User: The target is a peptidyl-prolyl cis-trans isomerase. What site does this nanobody face?

Target: MATTTPSGLQIDDVQTGSGAEAKAGRSVQVHYTGWLHDPKAPNGRGQKFDSSKDRNDPFEFSLGAGMVIRGWDEGVQGMKEGGVRVLTIPAELGYGARGAGGVIPPNATLVFEVELLKA

Starting nanobody: QVQLQESGGGLVQAGGSLRLSCTASGRSVSEYTIGWFRQAPGKDREFVAAISWVDDSTDNAGSVKGRFTISRDNAKNTVYLQMNSLKPEDTAVYYCAASKFFYALEERQYKYWGQGTQVTVSS

Folding the sequences together gives this model.
Amino acid sequence: MATTTPSGLQIDDVQTGSGAEAKAGRSVQVHYTGWLHDPKAPNGRGQKFDSSKDRNDPFEFSLGAGMVIRGWDEGVQGMKEGGVRVLTIPAELGYGARGAGGVIPPNATLVFEVELLKA
Amino acid sequence: QVQLQESGGGLVQAGGSLRLSCTASGRSVSEYTIGWFRQAPGKDREFVAAISWVDDSTDNAGSVKGRFTISRDNAKNTVYLQMNSLKPEDTAVYYCAASKFFYALEERQYKYWGQGTQVTVSS
């Protein structure tokens, strides 16, 4: 069941993990797939722009350190290893009015499926 | 681990051009979003431009938009920053950096850094 945090981040725990918990200040490793949000698309998943699975190269980052967009720093916290979350990230927690890379337009809402591999 | 080395800096008159190079070793530049940052004396290091590893799309800081162009040559394992219409305020040490994040516009998102190359623009 999806919940919306006070920041506007929508979190859907698709699969609850059983291992170590992802906490701010820790290094974590994830697989992810990202889409532009499209309310007319199935599950809001519009254009896919990236997936770490395409490279078979999990992404490692310091959680809560600003190495990633704010929606990830907030949304990955509390996941457990083996878990899968879908994050619907309003632009304020993503790339804002600027957008990025010519693919992410201004004020875009993003959808990410994130699998926590190691915490 | 990727190692980065900048080159191509130097002294140039206002209105001139320079091309900076960022050559990688240990890993391919195609595996990373590559960014250029600069630091003028007494100022914080600031974002200049980036090229994304996922789609080769580029992002530029507003202060250099239309004047600087970032590009990637995978065969030479090198990313370039073409700097045109240079101004005295472009004087800085220029650093290239690498990130595994798909679109990285902030300094903290970059894990691997070169040593920097000085660019001096005289009036």

Model: The site combines the target's aromatic Y32, F49, F59, W72, Y95 and F112, charged D50, R55 and D57, and loops spanning G66–I69 and R98–I104. All structures and binding effects here are computed, with none tested experimentally.

User: What does the first step, E31→Q + D59→W, do?

Model: Binder E31 has no steady partner; D59, in CDR2, touches target A100 and hydrogen-bonds to G101's backbone. The pair ranks far worse than the start, which remains the incumbent. No reliable pose emerges, so contacts cannot explain why.

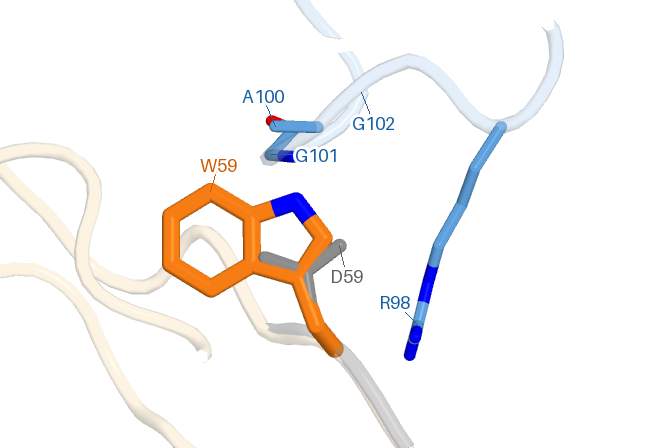
D59→W overlaid on the earlier pose near target A100 and G101, with the old side chain gray, the new orange and target residues blue. The close-ups each come from a single predicted structure, whose polar contacts are dashed; the discussion ignores those that don't recur across predictions.

User: And F102→Y + L105→M?

Model: In CDR3, F102 sits among target Y32, F49, W72, Y95 and F112, while L105 meets target R98. Predicted binding is far worse, with no dependable placement. A hydroxyl may suit that aromatic pocket poorly, but neither replacement is isolated.

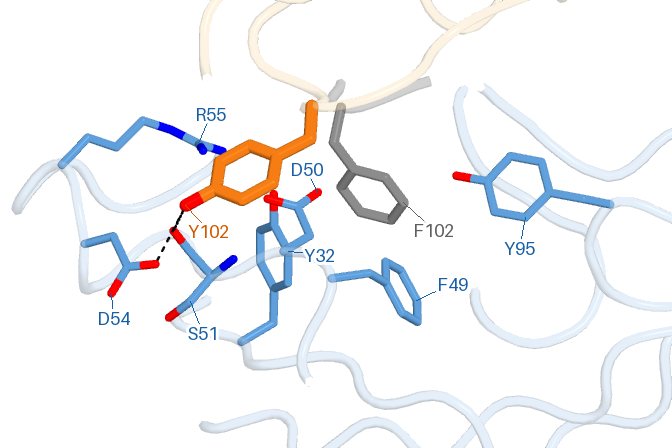
F102→Y beside target Y32, F49 and Y95.

User: What about S30→L + F101→Y?

Model: Binder S30 lacks steady contacts; F101, in CDR3, rests against target F59, V68, I69 and W72. This comes out far behind in the prediction. Its pose is uncertain, though disturbing that hydrophobic cluster seems the likelier cause.

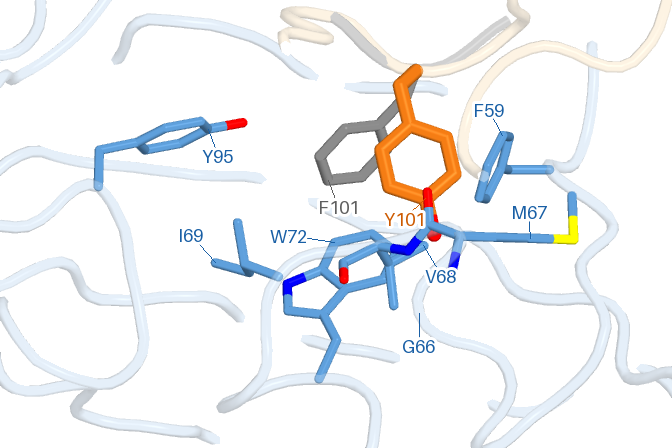
F101→Y overlaid on the earlier pose near target F59, V68 and W72.

User: S30→E + Y103→V?

Model: Unlike S30, binder Y103 engages the target, touching Y95, A100, G101 and I104 and hydrogen-bonding through its backbone to Y95. The variant is far less likely to bind, by the model. It finds no convincing position; valine may be too short, or the added charge unfavorable.

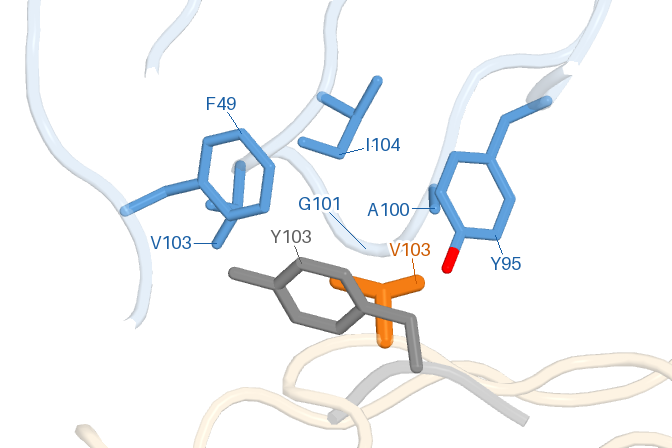
Y103→V near target Y95, A100 and I104.

User: What about F101→Y alone?

Model: This changes only the ring facing target F59, V68, I69 and W72. It ranks far worse, without a trustworthy pose. One hydroxyl is enough, probably because burying it among nonpolar groups is costly.

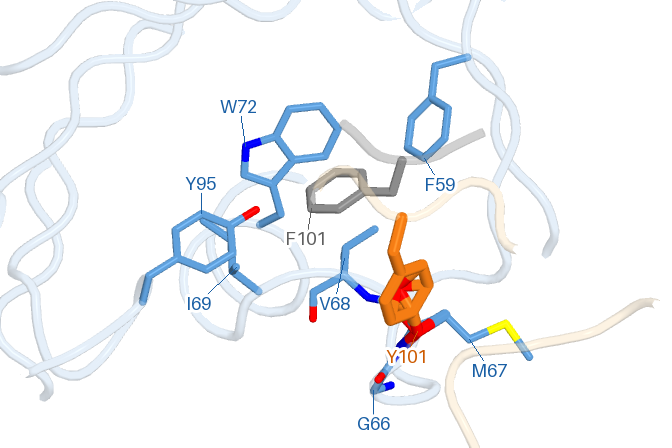
F101→Y beside target F59, I69 and W72.

User: D59→S + Y103→H?

Model: Both original residues touch target A100 and G101. The pair is predicted to bind far more weakly, and its placement is unresolved. Altering two supports for one target loop may be responsible.

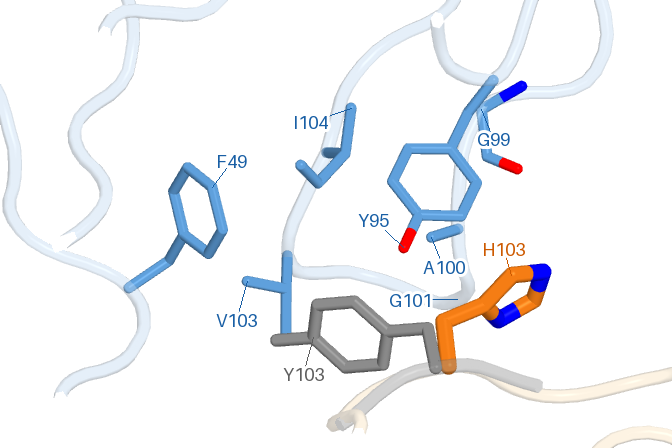
Y103→H near target Y95, A100 and G101.

User: How does W53→L + F101→P fare?

Model: W53, in CDR2, lies against target R55, and binder F101 occupies its hydrophobic cluster. This ranks worse. Leucine still meets R55, but proline reaches only target F59. Binder F102 gains target D50, while binder D59 loses target A100. Reduced hydrophobic burial plausibly contributes.

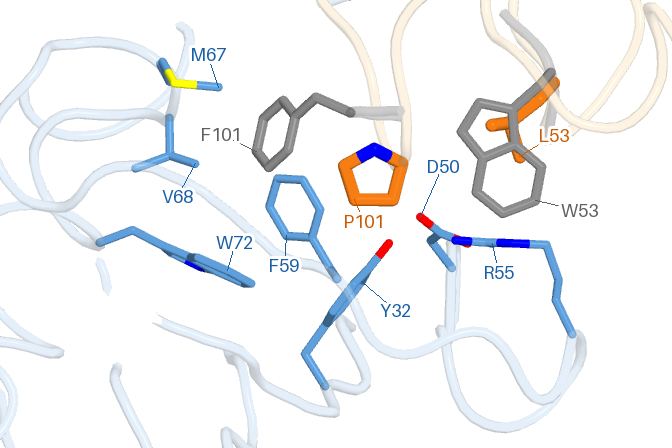
W53→L + F101→P with target R55, F59 and W72.

User: L105→F + Q109→E?

Model: These CDR3 residues contact target R98 and M67, respectively. The prediction puts the pair far behind the starting design, still the incumbent. With no credible pose, the effects of bulk and charge remain unexplained.

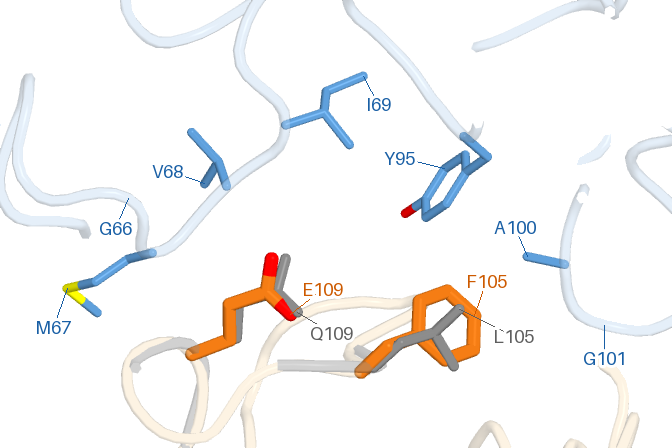
L105→F + Q109→E overlaid on the earlier pose near target M67 and Y95.

User: S57→G + Y103→I?

Model: S57, in CDR2, hydrogen-bonds to target G101's backbone; binder Y103 spans target Y95, A100, G101 and I104. This is predicted to bind better and becomes the incumbent. Glycine only grazes G101, while isoleucine keeps Y95, A100 and the backbone bond. Binder W53 gains a hydrogen bond to target D50, and V54 reaches target F49 and V103. Together, the smaller residues may let CDR2 settle closer.

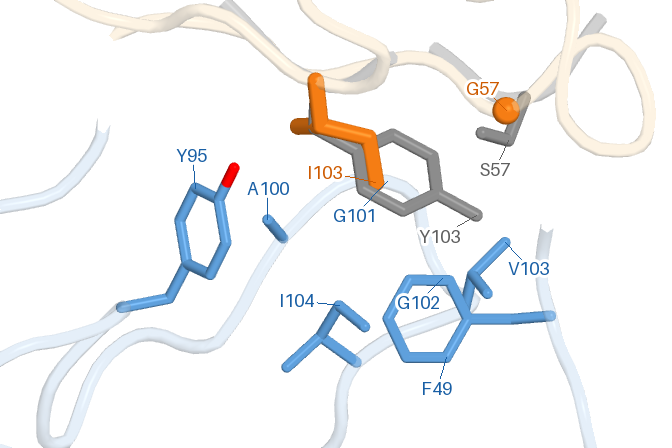
S57→G + Y103→I near target Y95, A100 and G101.

User: F102→E + R108→Y?

Model: Binder F102 now touches target Y32, F49, Y95 and F112; R108, in CDR3, meets target G66. Binding is far less likely, by the model, and no clear pose forms. Burying a carboxylate among aromatics is a plausible cause, though not isolated.

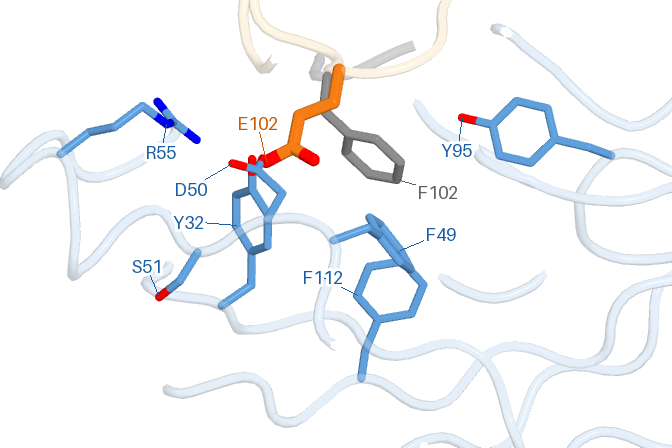
F102→E overlaid on the earlier pose among target Y32, F49 and F112.

User: What does D55→R do?

Model: D55, in CDR2, only brushes target V103. The replacement comes out ahead in the prediction and is kept. Arginine hydrogen-bonds to target K48's backbone, and binder I103 gains target V103. The longer side chain probably brings a donor within reach of a backbone carbonyl.

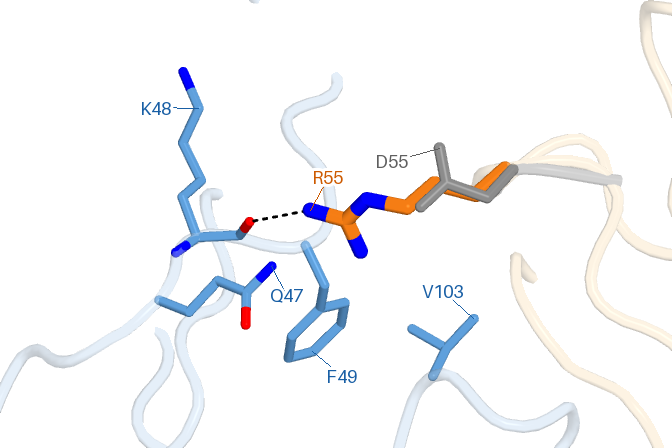
Binder D55→R near target K48 and V103.

User: F102→N?

Model: The binder's ring nestles against target Y32, F49, Y95 and F112. Asparagine ranks far worse. It hydrogen-bonds to target F49's backbone and touches D50, but binder W53 and V54 lose contacts. New contacts, including some from binder K100 and I103, apparently cannot replace aromatic burial.

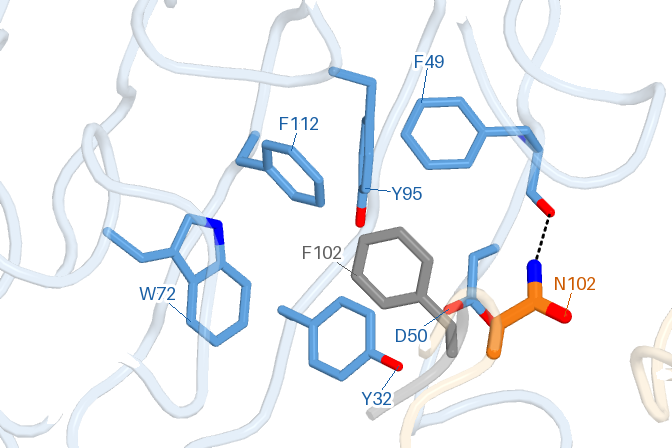
F102→N among target Y32, F49 and D50.

User: Q109→H?

Model: Binder Q109 leans on target M67. Histidine is predicted to bind far more weakly. It retains M67 and adds target V68, so the contacts do not explain the drop.

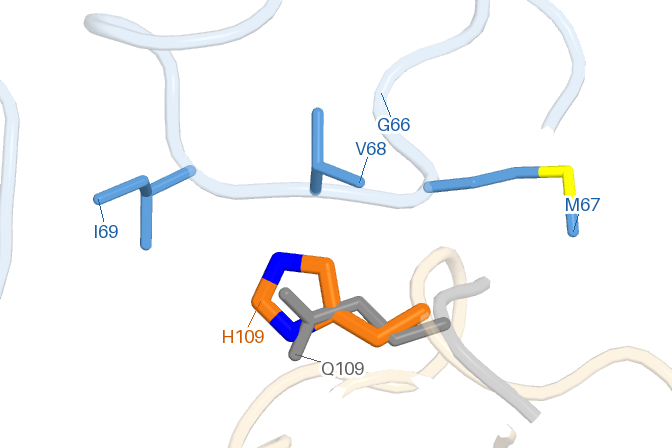
Q109→H beside target M67 and V68.

User: F102→W + I103→L?

Model: Binder F102 fills the aromatic pocket; I103 touches target Y95, A100 and V103. The pair falls far behind in the prediction. Tryptophan keeps only target F49 and Y95; leucine retains A100 and the backbone bond. Binder D59 shifts from target A100 to G101. Shape seems to matter beyond hydrophobicity.

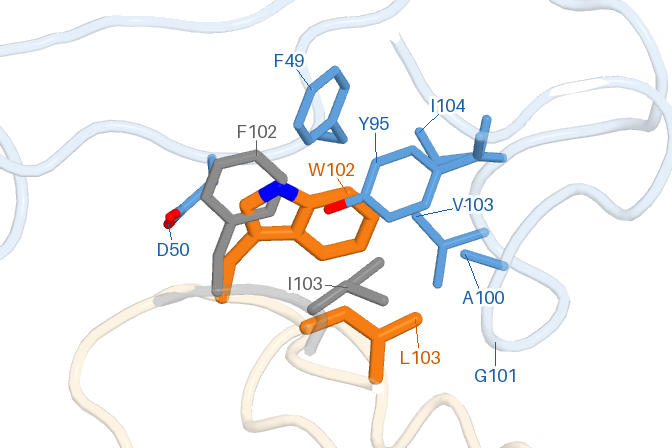
F102→W + I103→L near target F49, Y95 and A100.

User: W53→K + R55→S?

Model: Binder W53 hydrogen-bonds to target D50 and contacts target R55; the binder's own R55 bonds to target K48's backbone. Predicted binding is far worse. Both bonds vanish, serine merely skims target G101 and V103, and binder V54, F102 and L105 lose contacts. Lysine sits near target R55, suggesting charge repulsion.

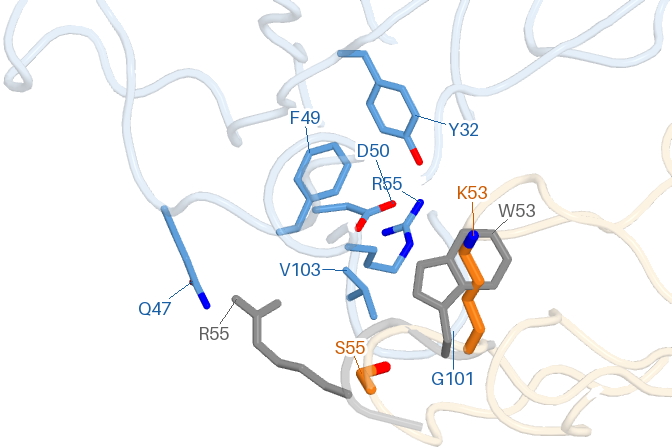
Binder W53→K + R55→S near target D50, R55 and V103.

User: G57→F + R108→A?

Model: Binder G57 scarcely reaches target G101 and V103; R108 touches target G66 and hydrogen-bonds to A65's backbone. This is predicted to bind more tightly and becomes the incumbent. Phenylalanine covers target A100, G101 and V103, while alanine makes little contact. Binder D59, I103 and L105 gain contacts along that loop, although V54, N60 and F102 lose some of theirs. Fuller loop coverage may explain the gain, but neither replacement is isolated.

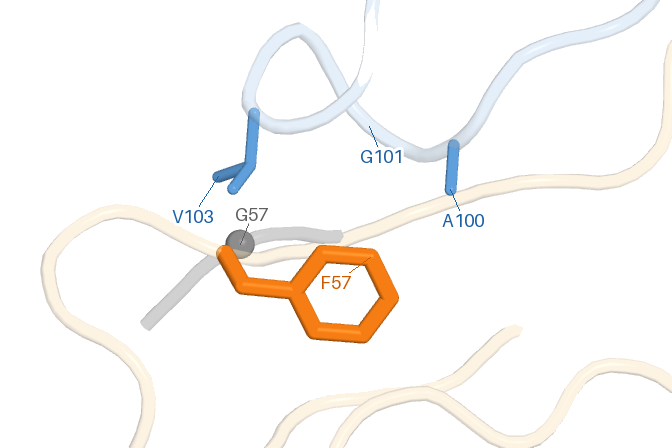
G57→F beside target A100, G101 and V103.

User: Which design is best overall?

Model: The one carrying D55→R + S57→F + Y103→I + R108→A. It ranks far better than the start, with a confidently predicted interface.

Final nanobody: QVQLQESGGGLVQAGGSLRLSCTASGRSVSEYTIGWFRQAPGKDREFVAAISWVRDFTDNAGSVKGRFTISRDNAKNTVYLQMNSLKPEDTAVYYCAASKFFIALEEAQYKYWGQGTQVTVSS

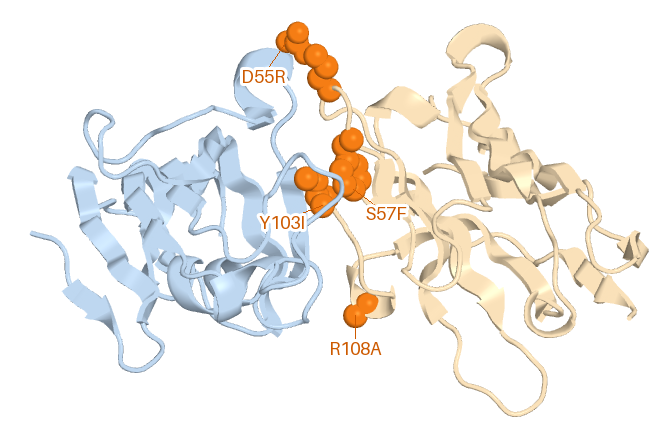
The final complex, with the target pale blue, the binder pale orange and side chains differing from the start as orange spheres.

User: What does this target want from a binder?

Model: The predictions favor phenylalanines at binder positions 101 and 102, the first against target F59, V68, I69 and W72, the second against target Y32, F49 and F112. Around them, binder W53 engages target D50 and R55, Q109 meets target M67, and binder K100 and D59 form salt bridges with target D57 and R98, respectively.

Target Y95 and the adjoining loop appear to suit hydrophobic cover from binder F57, I103 and L105, though the evidence comes from paired replacements. Arginine is favored over aspartate at binder 55, although its backbone bond is not among the final design's main contacts.

The predictions argue against tyrosine at binder 101, polar or charged side chains at 102, histidine at 109 and, more tentatively, positive charge at 53, beside target R55.